A binder to a site built from both helices and strands must satisfy two kinds of chemistry: side chains that differ in charge and greasiness, and backbone groups that need precisely placed hydrogen bond partners. Here a nanobody faces that problem on a DUF4286 domain-containing protein from Bacteroidota.

Target sequence: MIIYNVTIKVDWSIAEDWEKWMKEEYIPELLETGCFDKHQLVRLLQVDETEGPTYATQYYAPTLTKYDHYLQYYAPALRKKVTEKWGQKYVDFRTLMQVVE

Starting nanobody: QVQLVESGGGSVQAGGSLRLSCAASGYTYSILEMGWFRQAPGKEREGVAALTTYNGRTYYADSVKGRFTVSLDNAKNTVYLQMNSLKPEDTALYYCAASLNSYPGALLPANYGYWGQGTQVTVSA

In silico complex, binder last:
């Protein structure tokens, strides 16, 4: 089981709209790729929120092959949607993790 | 695997310009961060400039802001470092690096798993 983790700090000015957009548009579209079986959207606690809240969205893929397929065929278009909608009002990081238990 | 090949190093007079290139090959669609690092003799390797491939964001060390520009040509899987207004203290071995993750601290060498062999830049007073 593979976790594709996206950690994102969003400016306070967009945080409410961003969370709604994630739940209603972006996450559903990402799941429609068929590369991931489940997700969760969480907010990080005990972090510096001076510039905005930090969230993590974790997408669960059954195999590295499914994740590689997502990267090759779907990720460019989905990444473009984020930058076109929100511009410079966020900072994000991406890590790939394997479930070990 | 990801492989990185740098080119474009050389010797210039202070105030001059150089453009470094780093061609990536292998699993290039998996690269999320690309960066330029440098190491002068007797010093630790330091981050110079970095670019996040999926959104085009750039990061610069304070010592090079306004003088250096990092850019990416996605079609060629090549990252560039345009170095203008070069100073003798810019003399170093310059490395290209890539990461299949993106972490906080785009200029931290520890965040990068793939490295080129380096290209020498020498700036004369």
């Amino acid at each position: 089981m593979i976790i594709y983790n996206v950690t994102i700090k969003v400016d306070w000015s967009i945080a409410e709209d961003w969370e709604k957009w994630m739940k209603e548009e972006y996450i559903p579209e990402l799941l429609e790729t068929g590369c991931f079986d489940k997700h969760q959207l969480v907010r990080l606690l005990q972090v510096d929120e001076t510039e905005g809240p930090t969230y993590a969205t974790q997408y669960y893929a059954p195999t590295l092959t499914k994740y590689d397929h997502y990267l090759q065929y779907y990720a460019p278009a989905l990444r473009k949607k984020v930058t076109e909608k929100w511009g410079q009002k966020y900072v994000d990081f991406r890590t790939l993790m394997q479930v070990v238990e | 695997q990801v492989q990185l090949v740098e080119s474009g190093g050389g010797s210039v007079q202070a105030g001059g310009s150089l453009r470094l290139s780093c061609a990536a090959s292998g699993y290039t669609y998996s690269i999320l961060e690309m960066g330029w690092f440098r190491q002068a003799p007797g010093k630790e390797r330091e981050g110079v400039a970095a670019l996040t491939t999926y959104n085009g964001r750039t990061y610069y060390a304070d010592s090079v802001k306004g003088r250096f520009t990092v850019s990416l040509d996605n079609a060629k899987n090549t990252v560039y470092l345009q170095m203008n207004s070069l100073k003798p203290e810019d003399t170093a071995l310059y490395y290209c690096a890539a990461s299949l993750n993106s972490y906080p601290g785009a200029l931290l060498p520890a965040n990068y798993g793939y490295w080129g062999q380096g290209t020498q830049v020498t700036v004369s007073a």

All structures and outcomes here come from computation, and no affinity has been measured. Residues are numbered sequentially along each chain, without an antibody numbering scheme. Each design adds one mutation to the current lead, which at first is the starting nanobody.

The first design makes S102Y in CDR3, where the serine pairs backbone to backbone with target R94 and makes another hydrogen bond to that residue's main chain. Computationally, the binder carrying S102Y binds less favorably than the current lead. No reliable pose emerges, but a bulky ring plausibly cannot fit where two backbones meet.

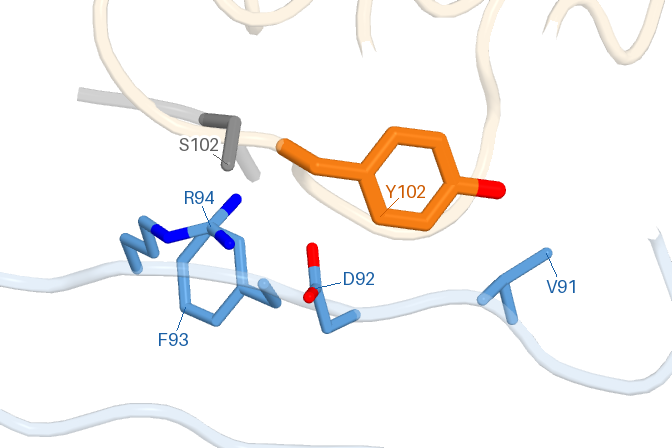
S102Y beside target V91, D92, F93 and R94, with the old side chain gray, the new one orange and the target's residues blue. Here and below, any dashes link polar atoms that lie close in one sampled model; the description keeps to bonds found in a majority of the models.

Y54M changes a CDR2 tyrosine that lies against target R79, D92 and R94, hydrogen bonding to the last two and to the D92 backbone. Predicted affinity after Y54M is reduced. The binder's placement is uncertain, so the loss of tyrosine cannot be separated from a poor fit of methionine.

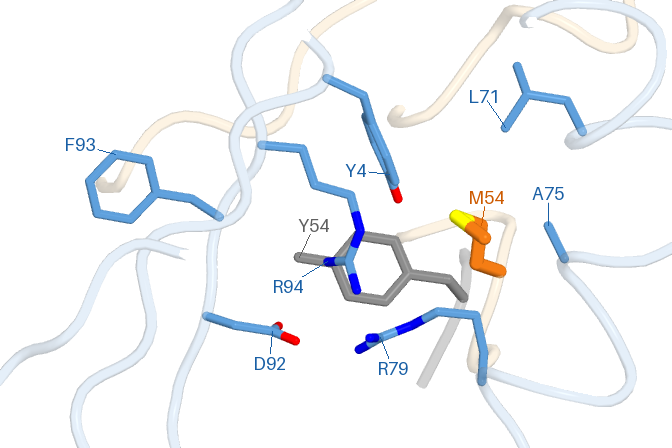
Y54M with target R79, D92, R94 and their neighbors.

Y54H replaces the same tyrosine with a smaller polar ring. This variant probably binds worse, according to the prediction. It has no dependable pose, and an aromatic side chain that can hydrogen bond is apparently not enough.

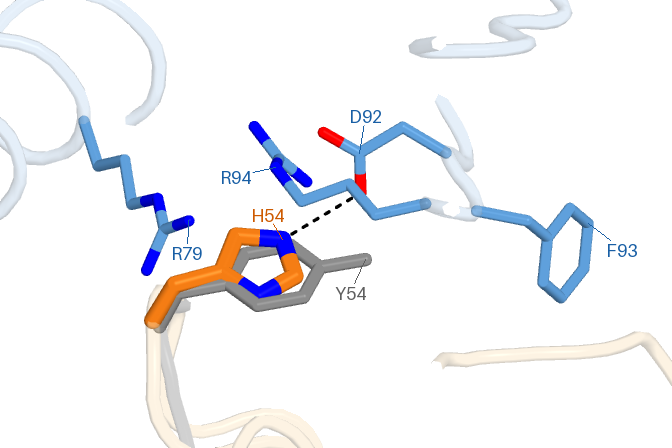
Y54H among target R79, D92, F93 and R94.

In CDR1, L32Q exchanges a leucine resting on target R94 for an amide. The binder carrying L32Q is computed to bind more favorably and becomes the current lead. The glutamine hydrogen bonds to target R79, suggesting that a polar group suits this spot between arginines better than a hydrocarbon does.

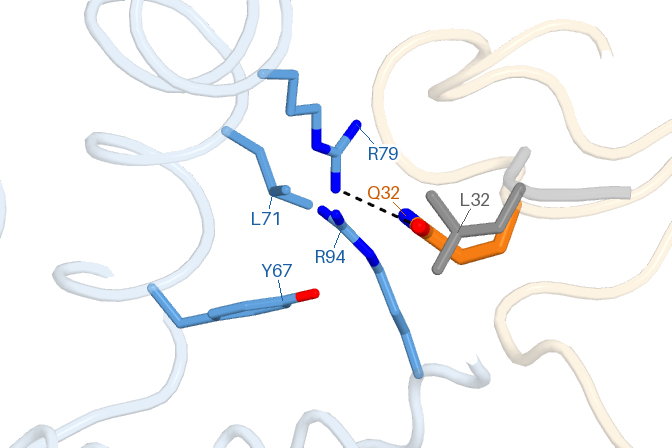
L32Q near target Y67, L71, R79 and R94.

N101D alters a CDR3 asparagine that packs against target T95 and hydrogen bonds to the backbone of L96. Predicted affinity falls, and the model cannot place the binder with confidence. Aspartate keeps the shape but adds charge and lacks the amide's hydrogen bond donor, either of which could matter beside a backbone.

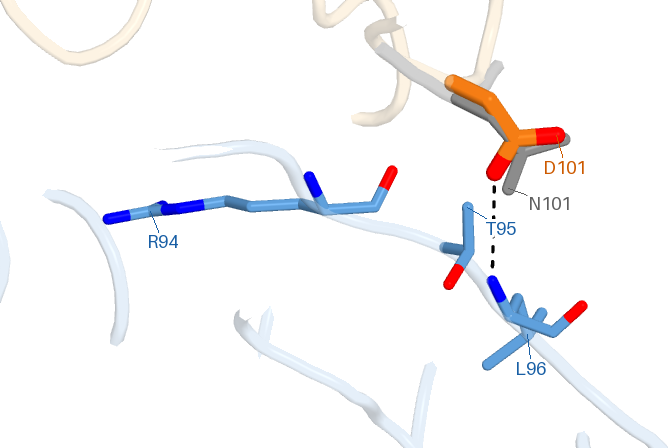
N101D next to target R94, T95 and L96.

N101K puts a long, positive side chain in place of that asparagine on target T95 and L96. The variant is expected to bind far worse, and no trustworthy pose results. Since both charges fare poorly, the position seems to favor a short, neutral amide.

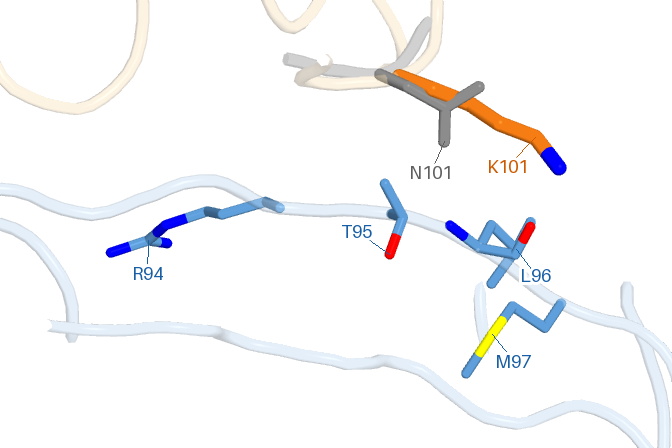
N101K, laid onto the earlier design's pose, near target R94 to M97.

Q32E turns the glutamine bonded to target R79 into an acid. Computationally, this binder compares unfavorably with the current lead. A salt bridge might seem likely, but no convincing pose supports one. Perhaps pairing with arginine does not repay the cost of stripping water from a carboxylate.

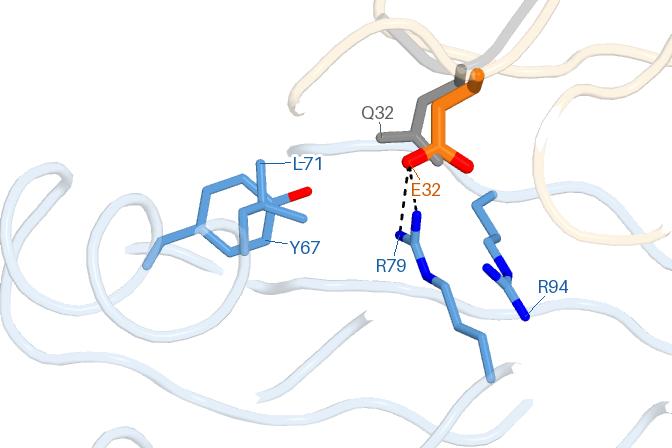
Q32E near target Y67, L71, R79 and R94.

S30R lengthens a CDR1 serine that only grazes D68 and L71 on a target helix. Predicted affinity improves, and S30R joins L32Q in the current lead. The arginine forms a salt bridge with target D68, probably gaining by reaching a charge that serine leaves largely unused.

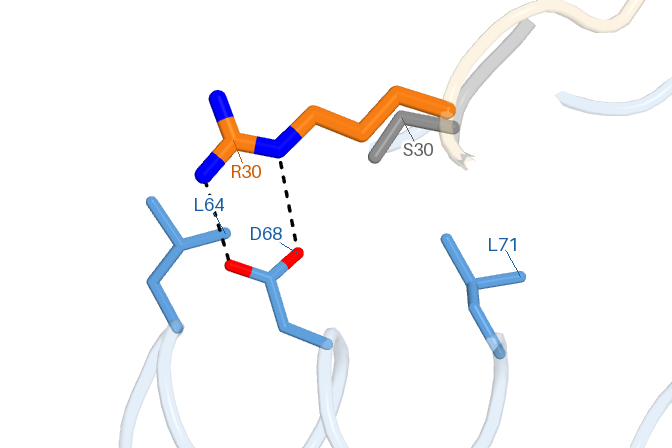
S30R with target L64, D68 and L71.

Y54D puts an acid in place of the CDR2 tyrosine, which in this lead still packs on target R79, D92 and R94 but hydrogen bonds only to D92. The variant is predicted to bind far worse. Its pose is unresolved, although repulsion from target D92 is a reasonable suspect.

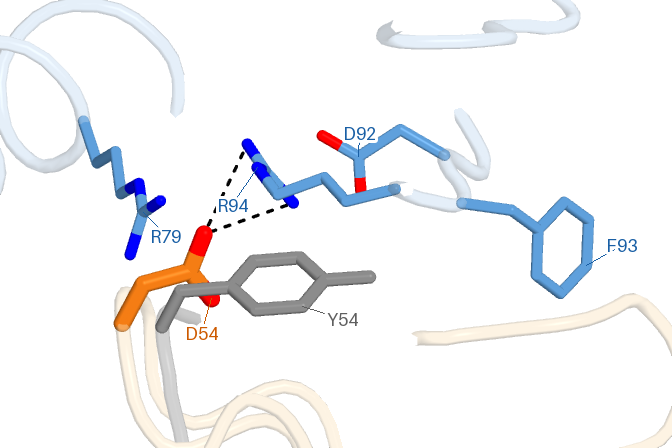
Y54D among target R79, D92, F93 and R94.

Q32W swaps the amide that bonds to target R79 for an indole. The binder carrying Q32W is computed to bind far less favorably, with no credible pose. Tryptophan lacks the amide oxygen that can accept a bond from arginine, and it may also be too large.

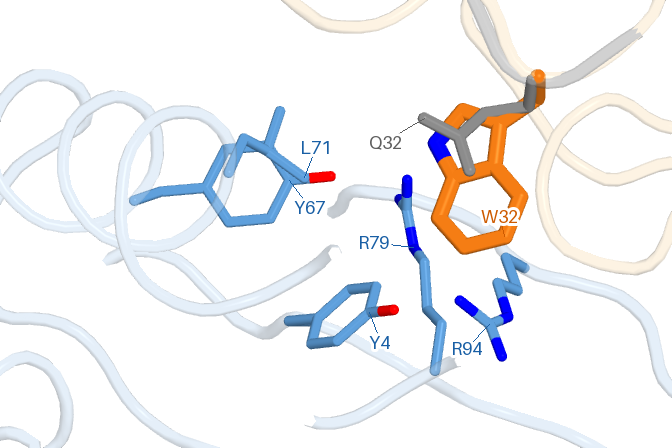
Q32W, laid onto the earlier design's pose, near target Y67, L71, R79 and R94.

Y54A trims the tyrosine on target R79, D92 and R94 to a methyl group. Predicted affinity is essentially unchanged, and the current lead keeps its tyrosine. Alanine still touches both arginines, while binder N55 gains a hydrogen bond to target D92, which may partly compensate. The ring thus appears dispensable, implying that the other replacements bring problems of their own.

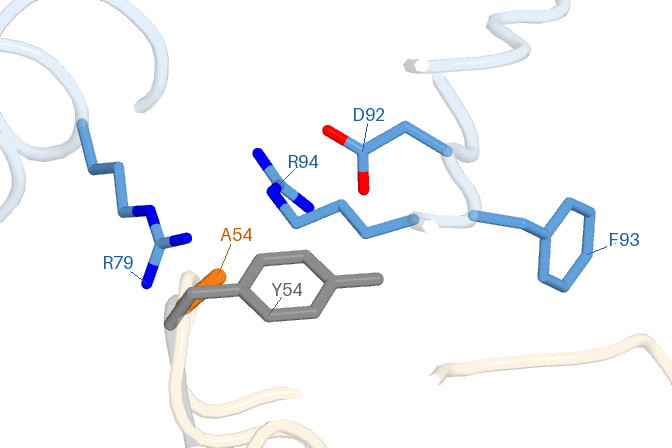
Y54A among target R79, D92, F93 and R94.

Y29S removes a CDR1 ring that lies across target D68, L71 and Q72. The variant probably binds about equally, by the computation, and is not carried forward. Serine only brushes L71, but binder R30 now packs against target L64. Either that contact offsets the loss or the ring contributes little.

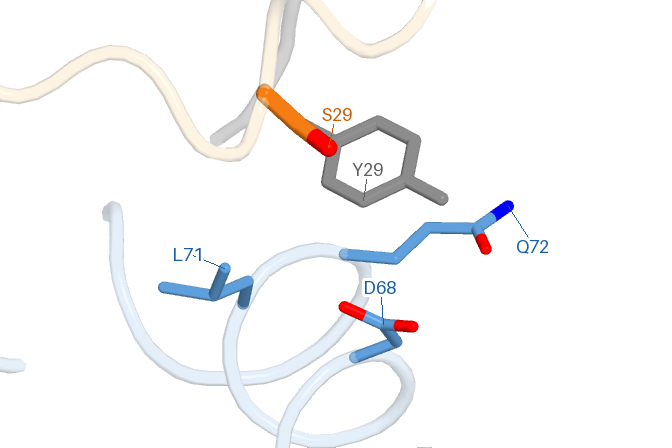
Y29S beside target D68, L71 and Q72.

Y54I substitutes a branched hydrocarbon for the tyrosine on target R79, D92 and R94. Computationally, this binder is far less favorable than the current lead. Isoleucine retains only the R79 contact. Since alanine is tolerated, branching near the backbone may be what disturbs the fit.

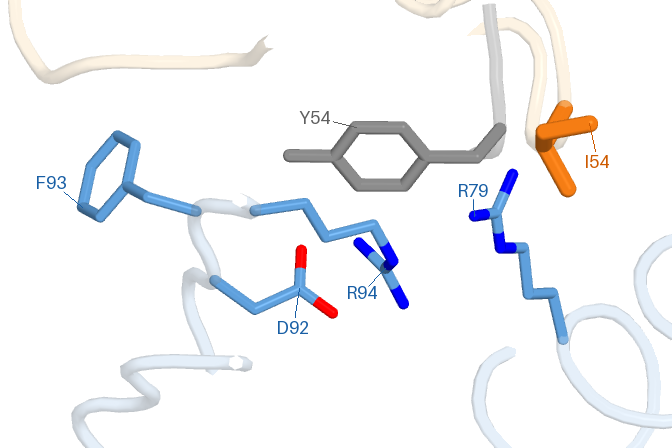
Y54I among target R79, D92, F93 and R94.

S102G removes the side chain of the serine bonded to the target's R94 backbone. Predicted affinity drops sharply, and no firm pose is found. Glycine could still pair through its main chain, so the missing hydroxyl or added flexibility is the likely cause. Like tyrosine, it cannot reproduce serine's small, polar fit.

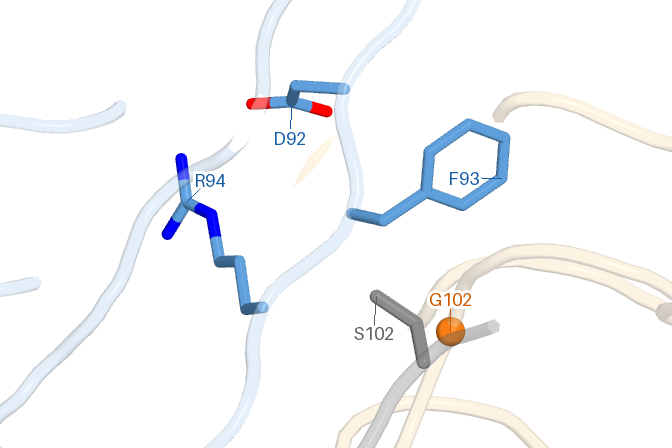
S102G, laid onto the earlier design's pose, beside target D92, F93 and R94.

Y103I replaces the CDR3 tyrosine that rests on target T95. The variant is expected to bind far worse. With its placement in doubt, one can only infer that the broad ring covers the strand, or supports its own loop, in a way isoleucine cannot.

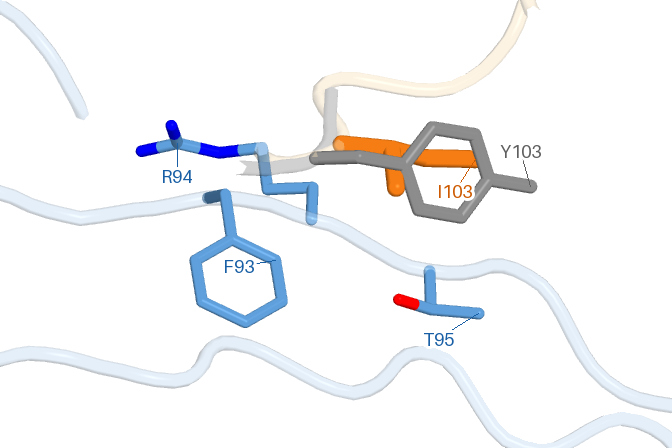
Y103I near target F93, R94 and T95.

T52I changes a CDR2 threonine that has no persistent contact with the target. The binder carrying T52I is computed to bind more favorably and becomes the current lead. Isoleucine makes no persistent contact either, so the interface does not explain the gain. Better packing within the nanobody might steady the loop.

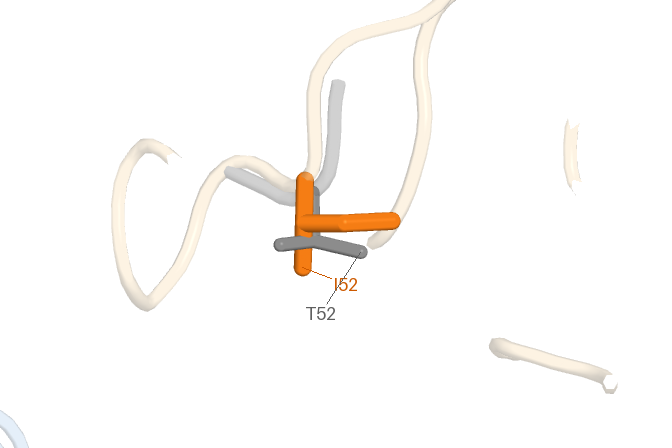
T52I, with no target residue close enough to be drawn.

Y54P puts proline in place of the tyrosine contacting target R79, D92 and R94. Predicted affinity is greatly reduced. Proline touches only R79, and its constrained backbone may distort the loop. Binder N55 bonds to target D92, as it does with alanine, so that bond alone does not ensure tolerance.

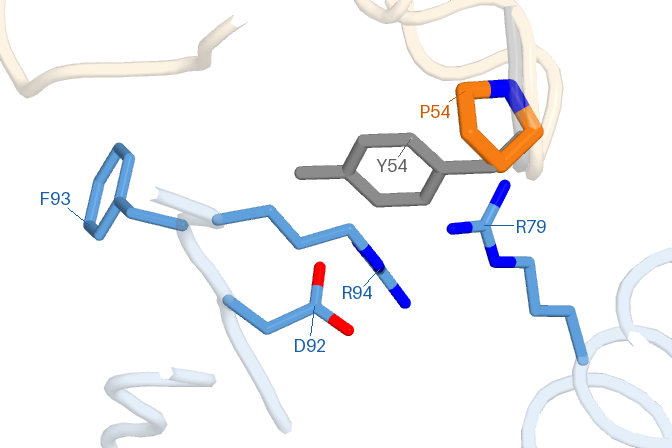
Y54P among target R79, D92, F93 and R94.

N101R replaces the asparagine on target T95 and the L96 backbone with arginine. This variant is predicted to bind far worse and has no reliable pose. As with lysine, a long cation seems unsuited to a place filled by a compact amide.

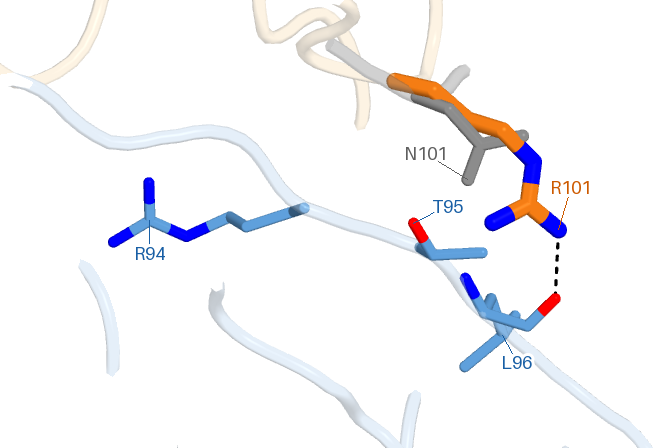
N101R next to target R94, T95 and L96.

The best design overall carries S30R, L32Q and T52I. It is predicted to bind far better than the starting nanobody, though its modelled interface is only moderately certain.

Final sequence: QVQLVESGGGSVQAGGSLRLSCAASGYTYRIQEMGWFRQAPGKEREGVAALITYNGRTYYADSVKGRFTVSLDNAKNTVYLQMNSLKPEDTALYYCAASLNSYPGALLPANYGYWGQGTQVTVSA

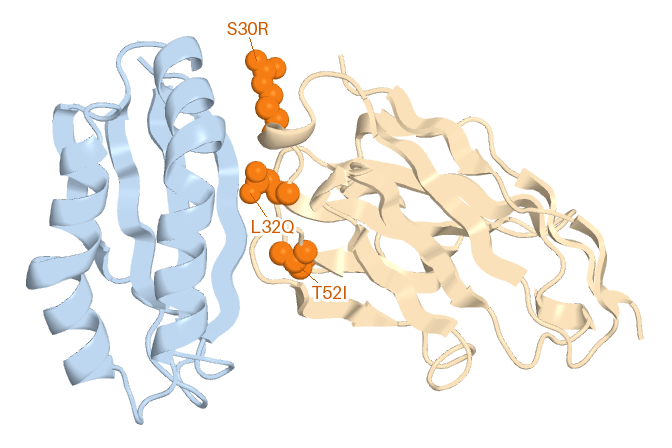
The final complex, with the target pale blue, the binder pale orange and the side chains that differ from the start as orange spheres.

Along the target strand from F93 to L96, the predictions favor keeping CDR3 intact: a neutral amide at binder position 101, a small hydroxyl at 102 and tyrosine at 103. Binder P104 on target F93, and binder R57 bonding to target G87, Q88 and Y90, also contribute contacts but are untested. On the helices, the predictions favor arginine at binder position 30 for target D68 and glutamine at 32 for target R79, while 29 accepts tyrosine or serine. Binder position 54 takes tyrosine or alanine, and isoleucine is preferred to threonine at 52, outside the contact surface. They disfavor charge at 101, bulk or glycine at 102, isoleucine at 103, an acid or large ring at 32, and methionine, histidine, aspartate, isoleucine or proline at 54.